User: The target is UPF0284 protein YN1551_0030 from Saccharolobus islandicus: MIKEYYGAETFILNKDFAYILVIGTTDVSLIPGLTIAGATPELTHFTPAADAEYVLLGKCKSINTIPVSPTGIPTPALLTRASLSFINPLKIVVNAGSRILPKIPYIDLQGEPGKDIRKQALSMEKVNNIMENSIKLGEELSNEYELIMIGESIPAGTTTAMATLLALGYDAMDKVSSASPDNPKELKRKVVEEALRNLPTDSLQRLAKVSDPVLLGVAGTSLGFKGKILLAGGTQMTAAAAIINEFDKNKLKDITIGTTKWIVEDKFADMLSLAKQVGVKVLASMLDLSISAYEGIRAYEKGYVKEGVGAGGSAIMALVRGVSNNTLVRKIDELYSELVGSNNLHI
The starting nanobody, numbered sequentially, is: QVQLVETGGGLVQPGGSLRLSCTASGFTFSDYAMNWVRQAPGKGLEWLSGISYSGGSTSYADSVKGRFTISRDNAKNTLYLQMNSLQPDDTAVYFCARESGYWRDTYFDYWGQGTQVTVSS

Predicted complex (target, then binder):
């Protein structure tokens, strides 16, 4: 049920760990064709807060609806919550720079929401704040844990990830994933090509121009942490690993990306090429959702969503502890039923 | 090449009905959730209804619930919107849209040209 790439091993994952969810927003999500059309600009601003609230509480407080698409496709936070329910790790929410703050406790990195990468994503002051505070967090976690799992929630984060990888010199054009089955490569390419004009020479200044607060928060927490790290996400985590490698070339030996089969098998992206270039190990959850009772859950098997909020990494953590595919899917279906039934919404 | 073409708009009296169609080509229609969205003159976009890729799940905005019915025929690559009890404030351009992603990244990556619906005495 777990596939290993580039020397990744599962035996290191059977330890107590903290789950770190880094949230933020970028104005890239508001670019036409990359963003939620008309009826959902509000959801773009609220998505990270709602995901964090759902993982911790099983309900959202920052929105008056449920985190499910108009046609019943749920947030990957539902998958994460289901998987983590068998483990119950400490869960820490980290605000790297979100427009809307979650109504639960969180650690603030004193960053800012990312602006449009075609202009300037972050000020150097805010980049320094994110990096310094996230490194400190990672150092503090080292006192309590030998293992952490780090997830992300940031709409349009694959576009900023592609820009980041290219700005650091990796062959990343058209290799990042999308929540869409088709992946809107042409628009992503145009946005990223414009963002990459006139890059400064300094690596940190490049990141300030074209990255996002979440990539920096994930990278900084990893740089500070002294143990093993599971970066729980998709192609965005190859960008985080690239940032980590830029500032500490020995760090990647302690880092593994934990993702889903839908990311590694995506024919419209190339996760494994990105991971190989960066030099980071990969584990993929082979969780089979086709046996779910709900069409909205089964949509993941058609390439919708693919990853987010640590869904793949959390599934891997449950699987290594002996939780079966059938047990995970039953829990996912239970949570889905409770979510859609409790709100009496238009599903 | 993805194409969505709406038909069936027109002029109708208050209380009347129209049936909109959206014919899809250039992609595997049965793999995609589909939506109807409208834009009234001088207003922003308003989401109306969505239907899952199989047609097994539907959803509606409160403003149209009970009056509008979304359906699809995957064998004909066609999306439908049956609109009943039309009122003057239903006057708008109606678009069909292909859904991409989930609620966090839900967006409509391809749109039709739209069809005008005018409800007037």
């Amino acid at each position: 049920m777990i596939k290993e790439y580039y020397g990744a091993e599962t035996f290191i994952l059977n330890k107590d760990f903290a789950y770190i969810l880094v949230i933020g927003t970028t104005d890239v999500s508001l670019i036409p064709g990359l963003t939620i059309a008309g009826a959902t600009p509000e959801l773009t601003h609220f998505t990270p807060a709602a995901d964090a609230e759902y993982v911790l509480l099983g309900k959202c407080k920052s929105i008056n609806t449920i985190p499910v698409s108009p046609t019943g496709i749920p947030t990957p936070a539902l998958l994460t919550r289901a998987s983590l329910s068998f483990i119950n790790p400490l869960k820490i929410v980290v605000n790297a720079g979100s427009r809307i703050l979650p109504k639960i406790p969180y650690i603030d990195l004193q960053g800012e929401p990312g602006k449009d990468i075609r202009k300037q994503a972050l000020s150097m002051e805010k980049v320094n704040n994110i990096m310094e505070n996230s490194i400190k967090l990672g150092e503090e976690l080292s006192n309590e844990y030998e293992l952490i799992m780090i997830g992300e929630s940031i709409p349009a984060g694959t576009t900023t990830a592609m820009a980041t990888l290219l700005a650091l010199g990796y062959d990343a054009m058209d290799k990042v994933s999308s929540a869409s089955p088709d992946n809107p490569k042409e628009l992503k390419r145009k946005v990223v090509e414009e963002a990459l004009r006139n890059l400064p020479t300094d690596s940190l200044q490049r990141l300030a121009k074209v990255s996002d607060p979440v990539l920096l928060g994930v990278a900084g927490t990893s740089l500070g942490f002294k143990g093993k790290i599971l970066l729980a996400g998709g192609t965005q985590m190859t960008a985080a690993a690239a940032i980590i490698n830029e500032f500490d070339k020995n760090k990647l030996k302690d880092i593994t990306i934990g993702t889903t089969k839908w990311i590694v098998e995506d024919k419209f992206a190339d996760m494994l090429s990105l991971a190989k270039q960066v030099g980071v190990k990969v584990l993929a959850s082979m969780l089979d959702l086709s046996i779910s009772a709900y069409e909205g859950i089964r949509a993941y098997e058609k390439g919708y969503v693919k990853e987010g909020v640590g869904a793949g990494g959390s599934a891997i953590m449950a699987l290594v502890r002996g939780v079966s595919n059938n047990t995970l899917v039953r829990k996912i279906d239970e949570l889905y039923s409770e979510l859609v039934g409790s709100n009496n919404l238009h599903i | 090449q993805v194409q969505l073409v709406e038909t069936g708009g027109g002029l109708v009296q208050p209380g009347g009905s129209l049936r909109l169609s959206c014919t899809a080509s250039g992609f595997t229609f049965s793999d995609y959730a589909m939506n109807w969205v409208r834009q009234a003159p001088g207003k922003g976009l308003e989401w109306l209804s969505g239907i899952s890729y199989s047609g097994g799940s539907t959803s509606y905005a409160d403003s149209v619930k009970g009056r509008f019915t979304i359906s699809r025929d995957n064998a004909k690559n066609t999306l439908y919107l049956q609109m009943n009890s039309l009122q003057p404030d239903d006057t708008a351009v109606y678009f069909c849209a292909r859904e991409s992603g989930y609620w966090r990244d839900t967006y409509f990556d391809y749109w039709g040209q739209g069809t005008q619906v005018t409800v007037s005495s």

Model: All structures and outcomes here are predicted rather than measured, so real binding may differ.

User: What would you expect the binder swaps Ser100Pro, Arg104Ser and Thr106Ser to do to binding?

Model: Probably weaken it, so the starting design remains the current lead. Originally, Ser100 hydrogen-bonds to target Ser180 and Thr106 rests against target Pro70. This candidate cannot be placed reliably, leaving the cause unclear.

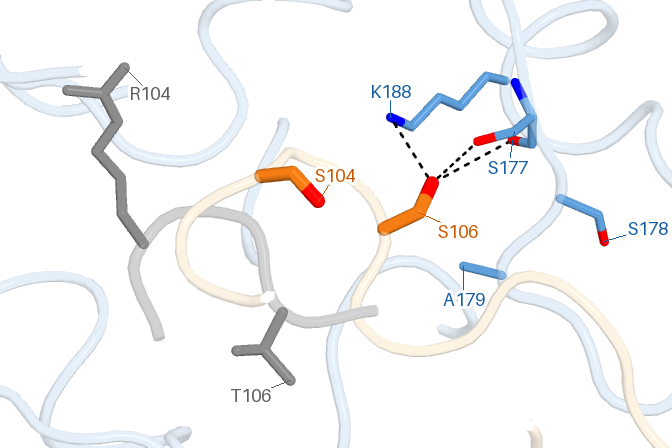
Thr106Ser and Arg104Ser are overlaid near target Ser178 and Lys188, with old side chains gray, new ones orange and target residues blue. Here and below, any dashes link polar atoms that lie close in one sampled model; the text goes by what most predictions agree on, which may be fewer bonds.

User: Do Asn35His and Gly50Ser strengthen binding?

Model: No, predicted binding gets far weaker. Both original residues skim target Thr71. Larger side chains may not fit there, but the new pose is too uncertain to tell.

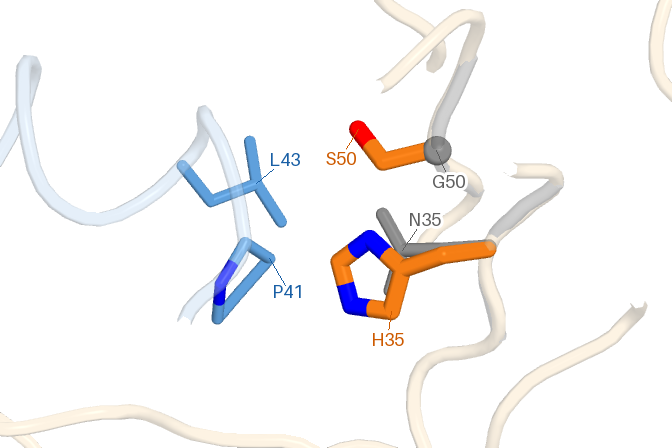
Asn35His and Gly50Ser are overlaid near target Pro41 and Leu43.

User: Should I expect Arg104Ser and Tyr107Pro to boost binding?

Model: Yes, a boost is predicted, making this the current lead. Position 107 gives up target Thr35, and the binder shifts. Its Ser100 now bonds backbone to backbone with target Ser180, which binder Asp109 also hydrogen-bonds. The new side chains touch little, so the repositioning may explain the gain.

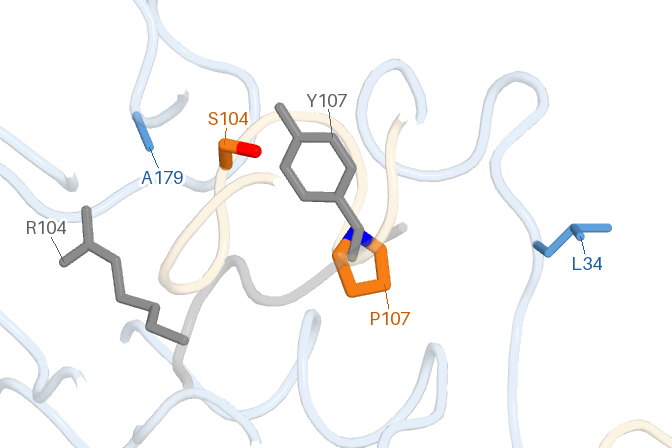
Arg104Ser and Tyr107Pro are overlaid near target Leu34 and Ala179.

User: Would Thr106Lys and Pro107Tyr hurt the binder's grip?

Model: Yes, they are expected to weaken it. Position 106 goes from grazing target Pro32 and Gly33 to leaning on Thr40, while 107 still lacks a lasting partner. These contacts don't explain the decline.

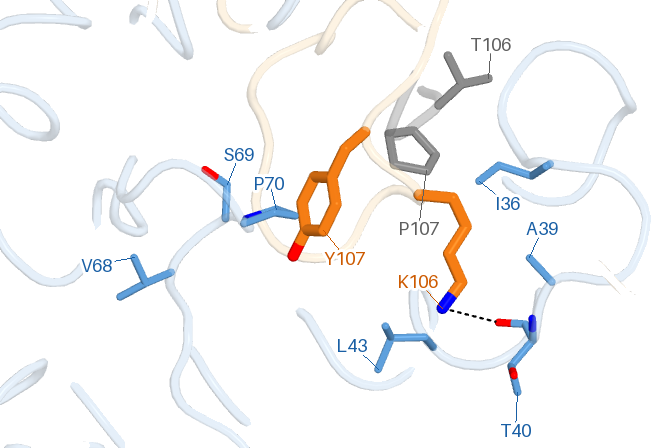
Thr106Lys and Pro107Tyr are overlaid near target Thr40 and Pro70.

User: What happens when the binder carries Tyr102Trp and Ser104Asp?

Model: Modelled binding deteriorates. The larger ring leaves the target patch around Thr47 and Pro67 for one around Ile36 and Leu43. The binder shifts, and its Tyr32 loses hydrogen bonds to target Asp182, a plausible cost.

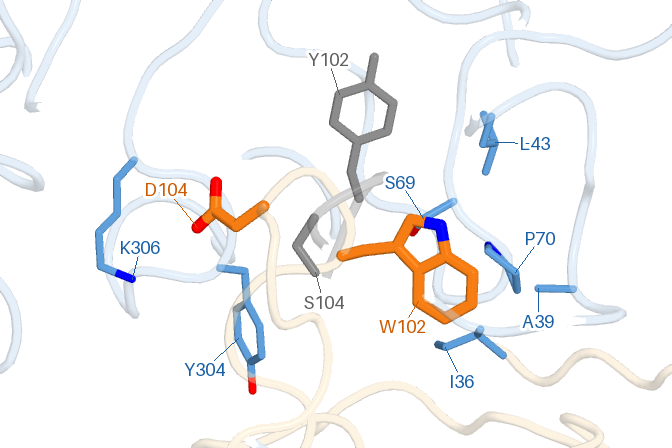
Tyr102Trp and Ser104Asp appear with target Ile36, Leu43 and Tyr304.

User: Would Tyr102Leu, Thr106Tyr and Pro107Gly make a stronger or weaker candidate?

Model: Neither; it is predicted to be equivalent, and the current lead stays. In a shifted pose, Leu102 trades the tyrosine's patch for target Ala179, while Tyr106 reaches target Pro70. Gains and losses may cancel.

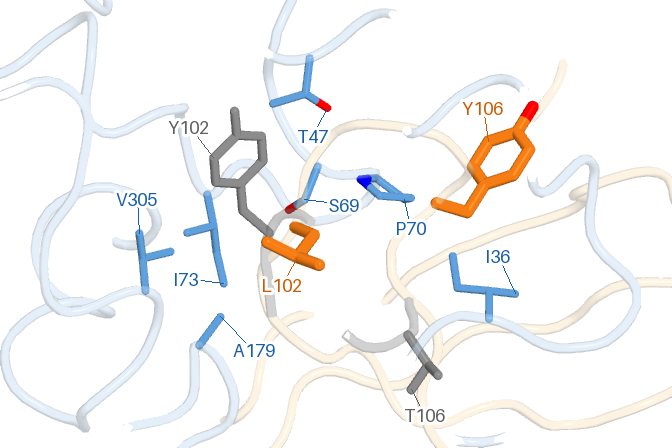
Tyr102Leu and Thr106Tyr appear with target Pro70 and Ala179.

User: What would you expect from Trp103Arg and Ser104Asp?

Model: Slightly stronger predicted binding, so this becomes the current lead. Trp103 lay against target Thr47, Pro67 and Val68; arginine instead forms a salt bridge with target Glu152 and a backbone bond with Ala156. Asp104 turns faint contacts into hydrogen bonds with target Ser178, Ala179 and Ser180. The polar gains may just outweigh the lost aromatic packing.

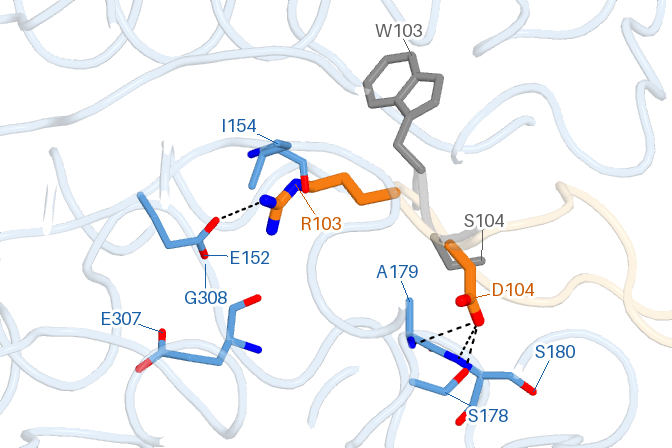
Trp103Arg and Ser104Asp appear with target Glu152, Ser178 and Ser180.

User: Do Ser59Tyr and Gly101Tyr strengthen binding?

Model: No, computed binding gets weaker. Position 59 moves its hydrogen bond from target Pro70 to Thr71. Tyr101 nestles against target Pro74 and Val305, whereas glycine touched little. However, binder Ser100 and Asp104 lose bonds to target Ser180 and Ser178, perhaps outweighing that packing.

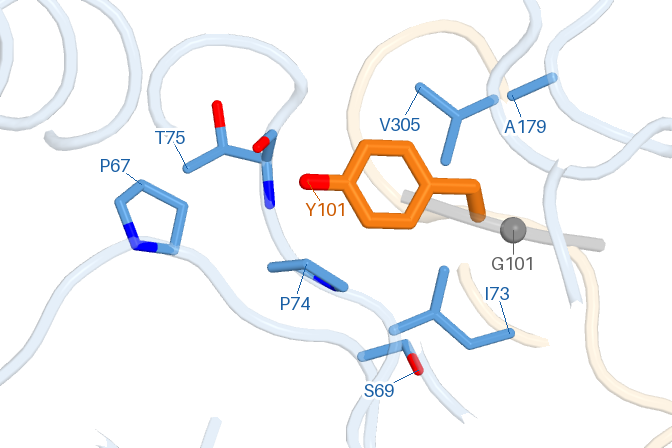
Gly101Tyr appears with target Pro74, Thr75 and Val305.

User: Should I expect a boost from Ser30Asp, Ser52Thr and Tyr102Trp?

Model: No, expect no change, so none is kept. Asp30 only brushes target Lys302, and Thr52 preserves serine's bond to target Glu295. Trp102 spreads onto target Pro74 and Pro76 but loses tyrosine's hydrogen bond to Thr47, possibly an even trade.

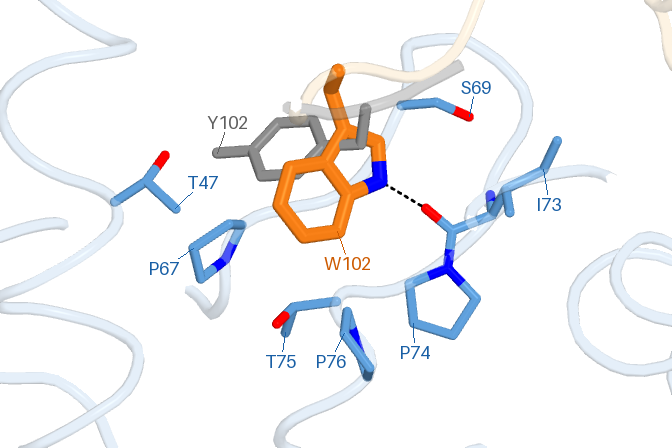
Tyr102Trp appears with target Thr47, Pro74 and Pro76.

User: Would Tyr110Trp hurt the grip?

Model: Yes, it is predicted to weaken binding. Tyr110, at the end of CDR3, sits against target Pro184, whereas tryptophan finds no stable contact. Binder Arg103 and Asp104 also lose bonds to the target backbone, suggesting that the bulkier ring disturbs the loop.

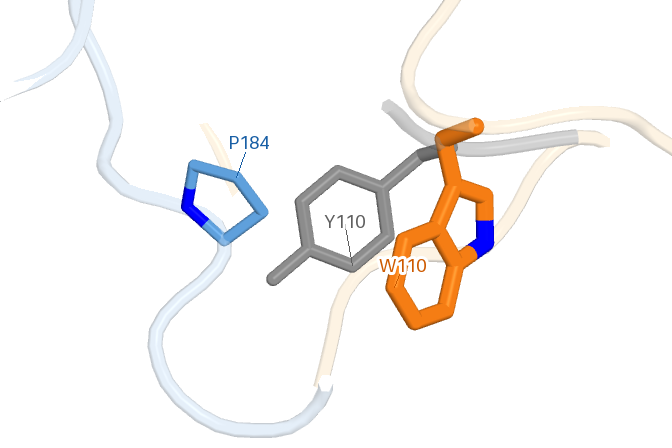
Tyr110Trp appears with target Pro184.

User: What happens with Ser52Thr, Ser59Tyr and Gly101Tyr?

Model: Predicted binding stays level, leaving the current lead in place. Tyr59 meets target Thr71 and Tyr101 gains a backbone bond with target Val305, but the pose shifts and binder Tyr32 loses contacts with target Pro181 and Asp182. Adding Thr52 apparently offsets the two tyrosines' penalty.

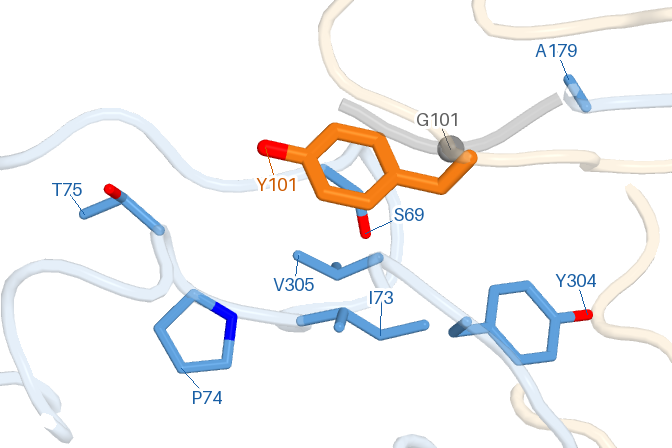
Gly101Tyr appears with target Ser69, Tyr304 and Val305.

User: Would Arg103Trp, Asp104Ser and Pro107Tyr make a stronger or weaker candidate?

Model: Weaker, the predictions suggest. The binder moves, returning Trp103 to the target's Thr47 patch and laying Tyr107 on target Leu34 and Thr35. That packing seems not to replace the salt bridge to target Glu152 and the hydrogen bonds around Ala179.

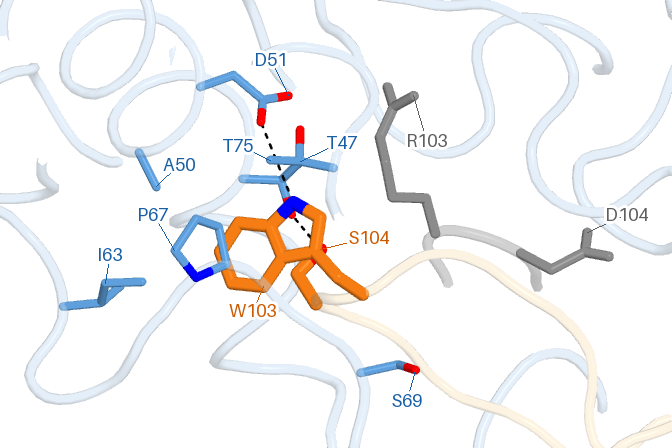
Arg103Trp and Asp104Ser are overlaid near target Thr47, Asp51 and Pro67.

User: What would you expect Ser59Tyr, Gly101Tyr and Pro107Leu to do?

Model: They are predicted to strengthen binding, and this becomes the current lead. Pro107 only grazed target Ile36, while leucine reaches target Thr40 and Pro70. Tyr101 hydrogen-bonds to the target backbone at Pro74 and Thr75. The two tyrosines alone fared worse, so Leu107 makes the difference in this combination, probably through nonpolar packing.

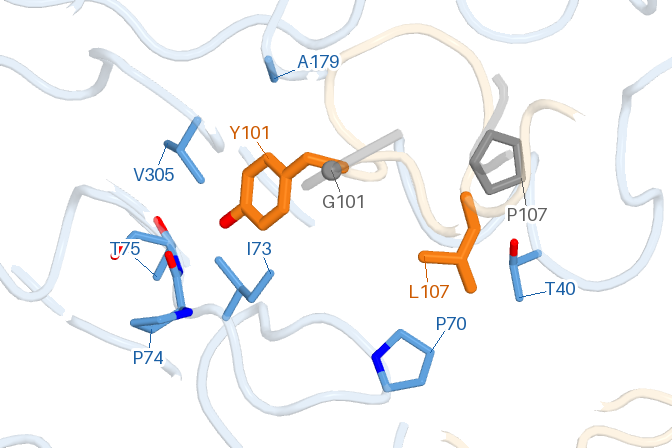
Gly101Tyr and Pro107Leu appear with target Thr40, Pro70 and Pro74.

User: Do Ser52Thr, Tyr102Trp and Asp105Thr strengthen binding?

Model: Yes, modelled binding strengthens, and all three join the current lead. Thr52 still holds target Glu295. Trp102 keeps target Pro67 and Val68, adding packing on Leu43 and a hydrogen bond to Thr47. Position 105 makes little contact either way. No swap can take sole credit, and tryptophan's earlier results suggest that context matters.

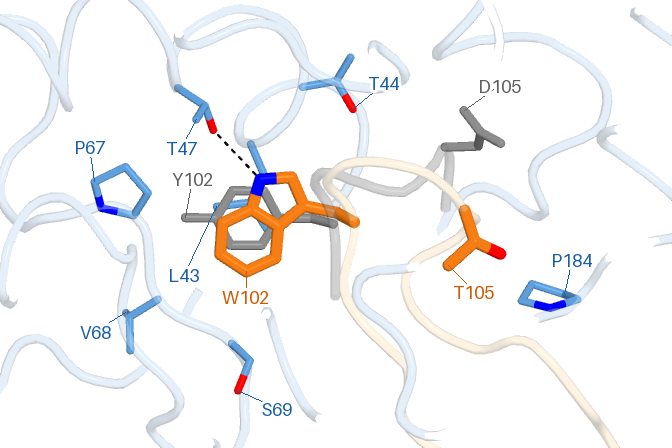
Tyr102Trp and Asp105Thr appear with target Leu43, Thr47 and Pro184.

User: Should I expect Arg103Phe to boost binding?

Model: No, expect a decline, though with some doubt. Arg103 now pairs with target Asp51. Phenylalanine keeps the backbone bond to target Ala156 and lies against Ile154 and Pro155, but it cannot form that salt bridge, which may be the cost.

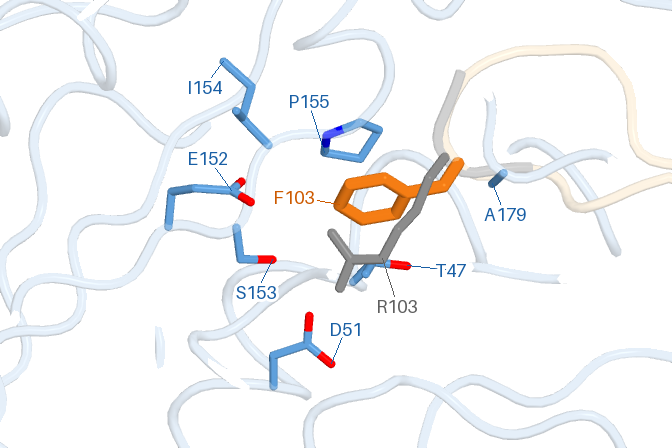
Arg103Phe appears with target Asp51, Ile154 and Pro155.

User: Which design is best overall, and what does this target want?

Model: The current lead, carrying Ser52Thr, Ser59Tyr, Gly101Tyr, Tyr102Trp, Trp103Arg, Arg104Asp, Asp105Thr and Tyr107Leu, is predicted to bind far better than the start: QVQLVETGGGLVQPGGSLRLSCTASGFTFSDYAMNWVRQAPGKGLEWLSGITYSGGSTYYADSVKGRFTISRDNAKNTLYLQMNSLQPDDTAVYFCARESYWRDTTLFDYWGQGTQVTVSS

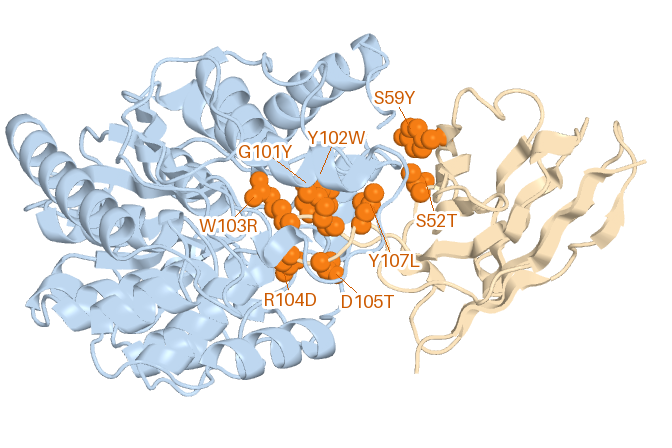
The final complex shows the target in pale blue, the binder in pale orange and the changed side chains as orange spheres.

The predictions favor a CDR3 that combines packing with matched charges. That means aromatic rings able to hydrogen-bond at 101 and 102, arginine at 103 facing target Asp51 or Glu152, aspartate at 104 facing target Thr158 and Lys188, and leucine at 107 against target Pro70.

Unchanged binder residues also carry the modelled interface: Asp31 pairs with target Lys302, Tyr32 and Arg98 hold target Asp182, and Glu99 bonds to target Ser69 and Thr71. In CDR2, small hydroxyl side chains at 52 and 54 suit target Glu295.

The predictions disfavor enlarging binder positions 35 and 50 together, tryptophan at 110 and probably phenylalanine at 103. Extra contact alone is not enough, since the tyrosines at 59 and 101 come out ahead only alongside Leu107.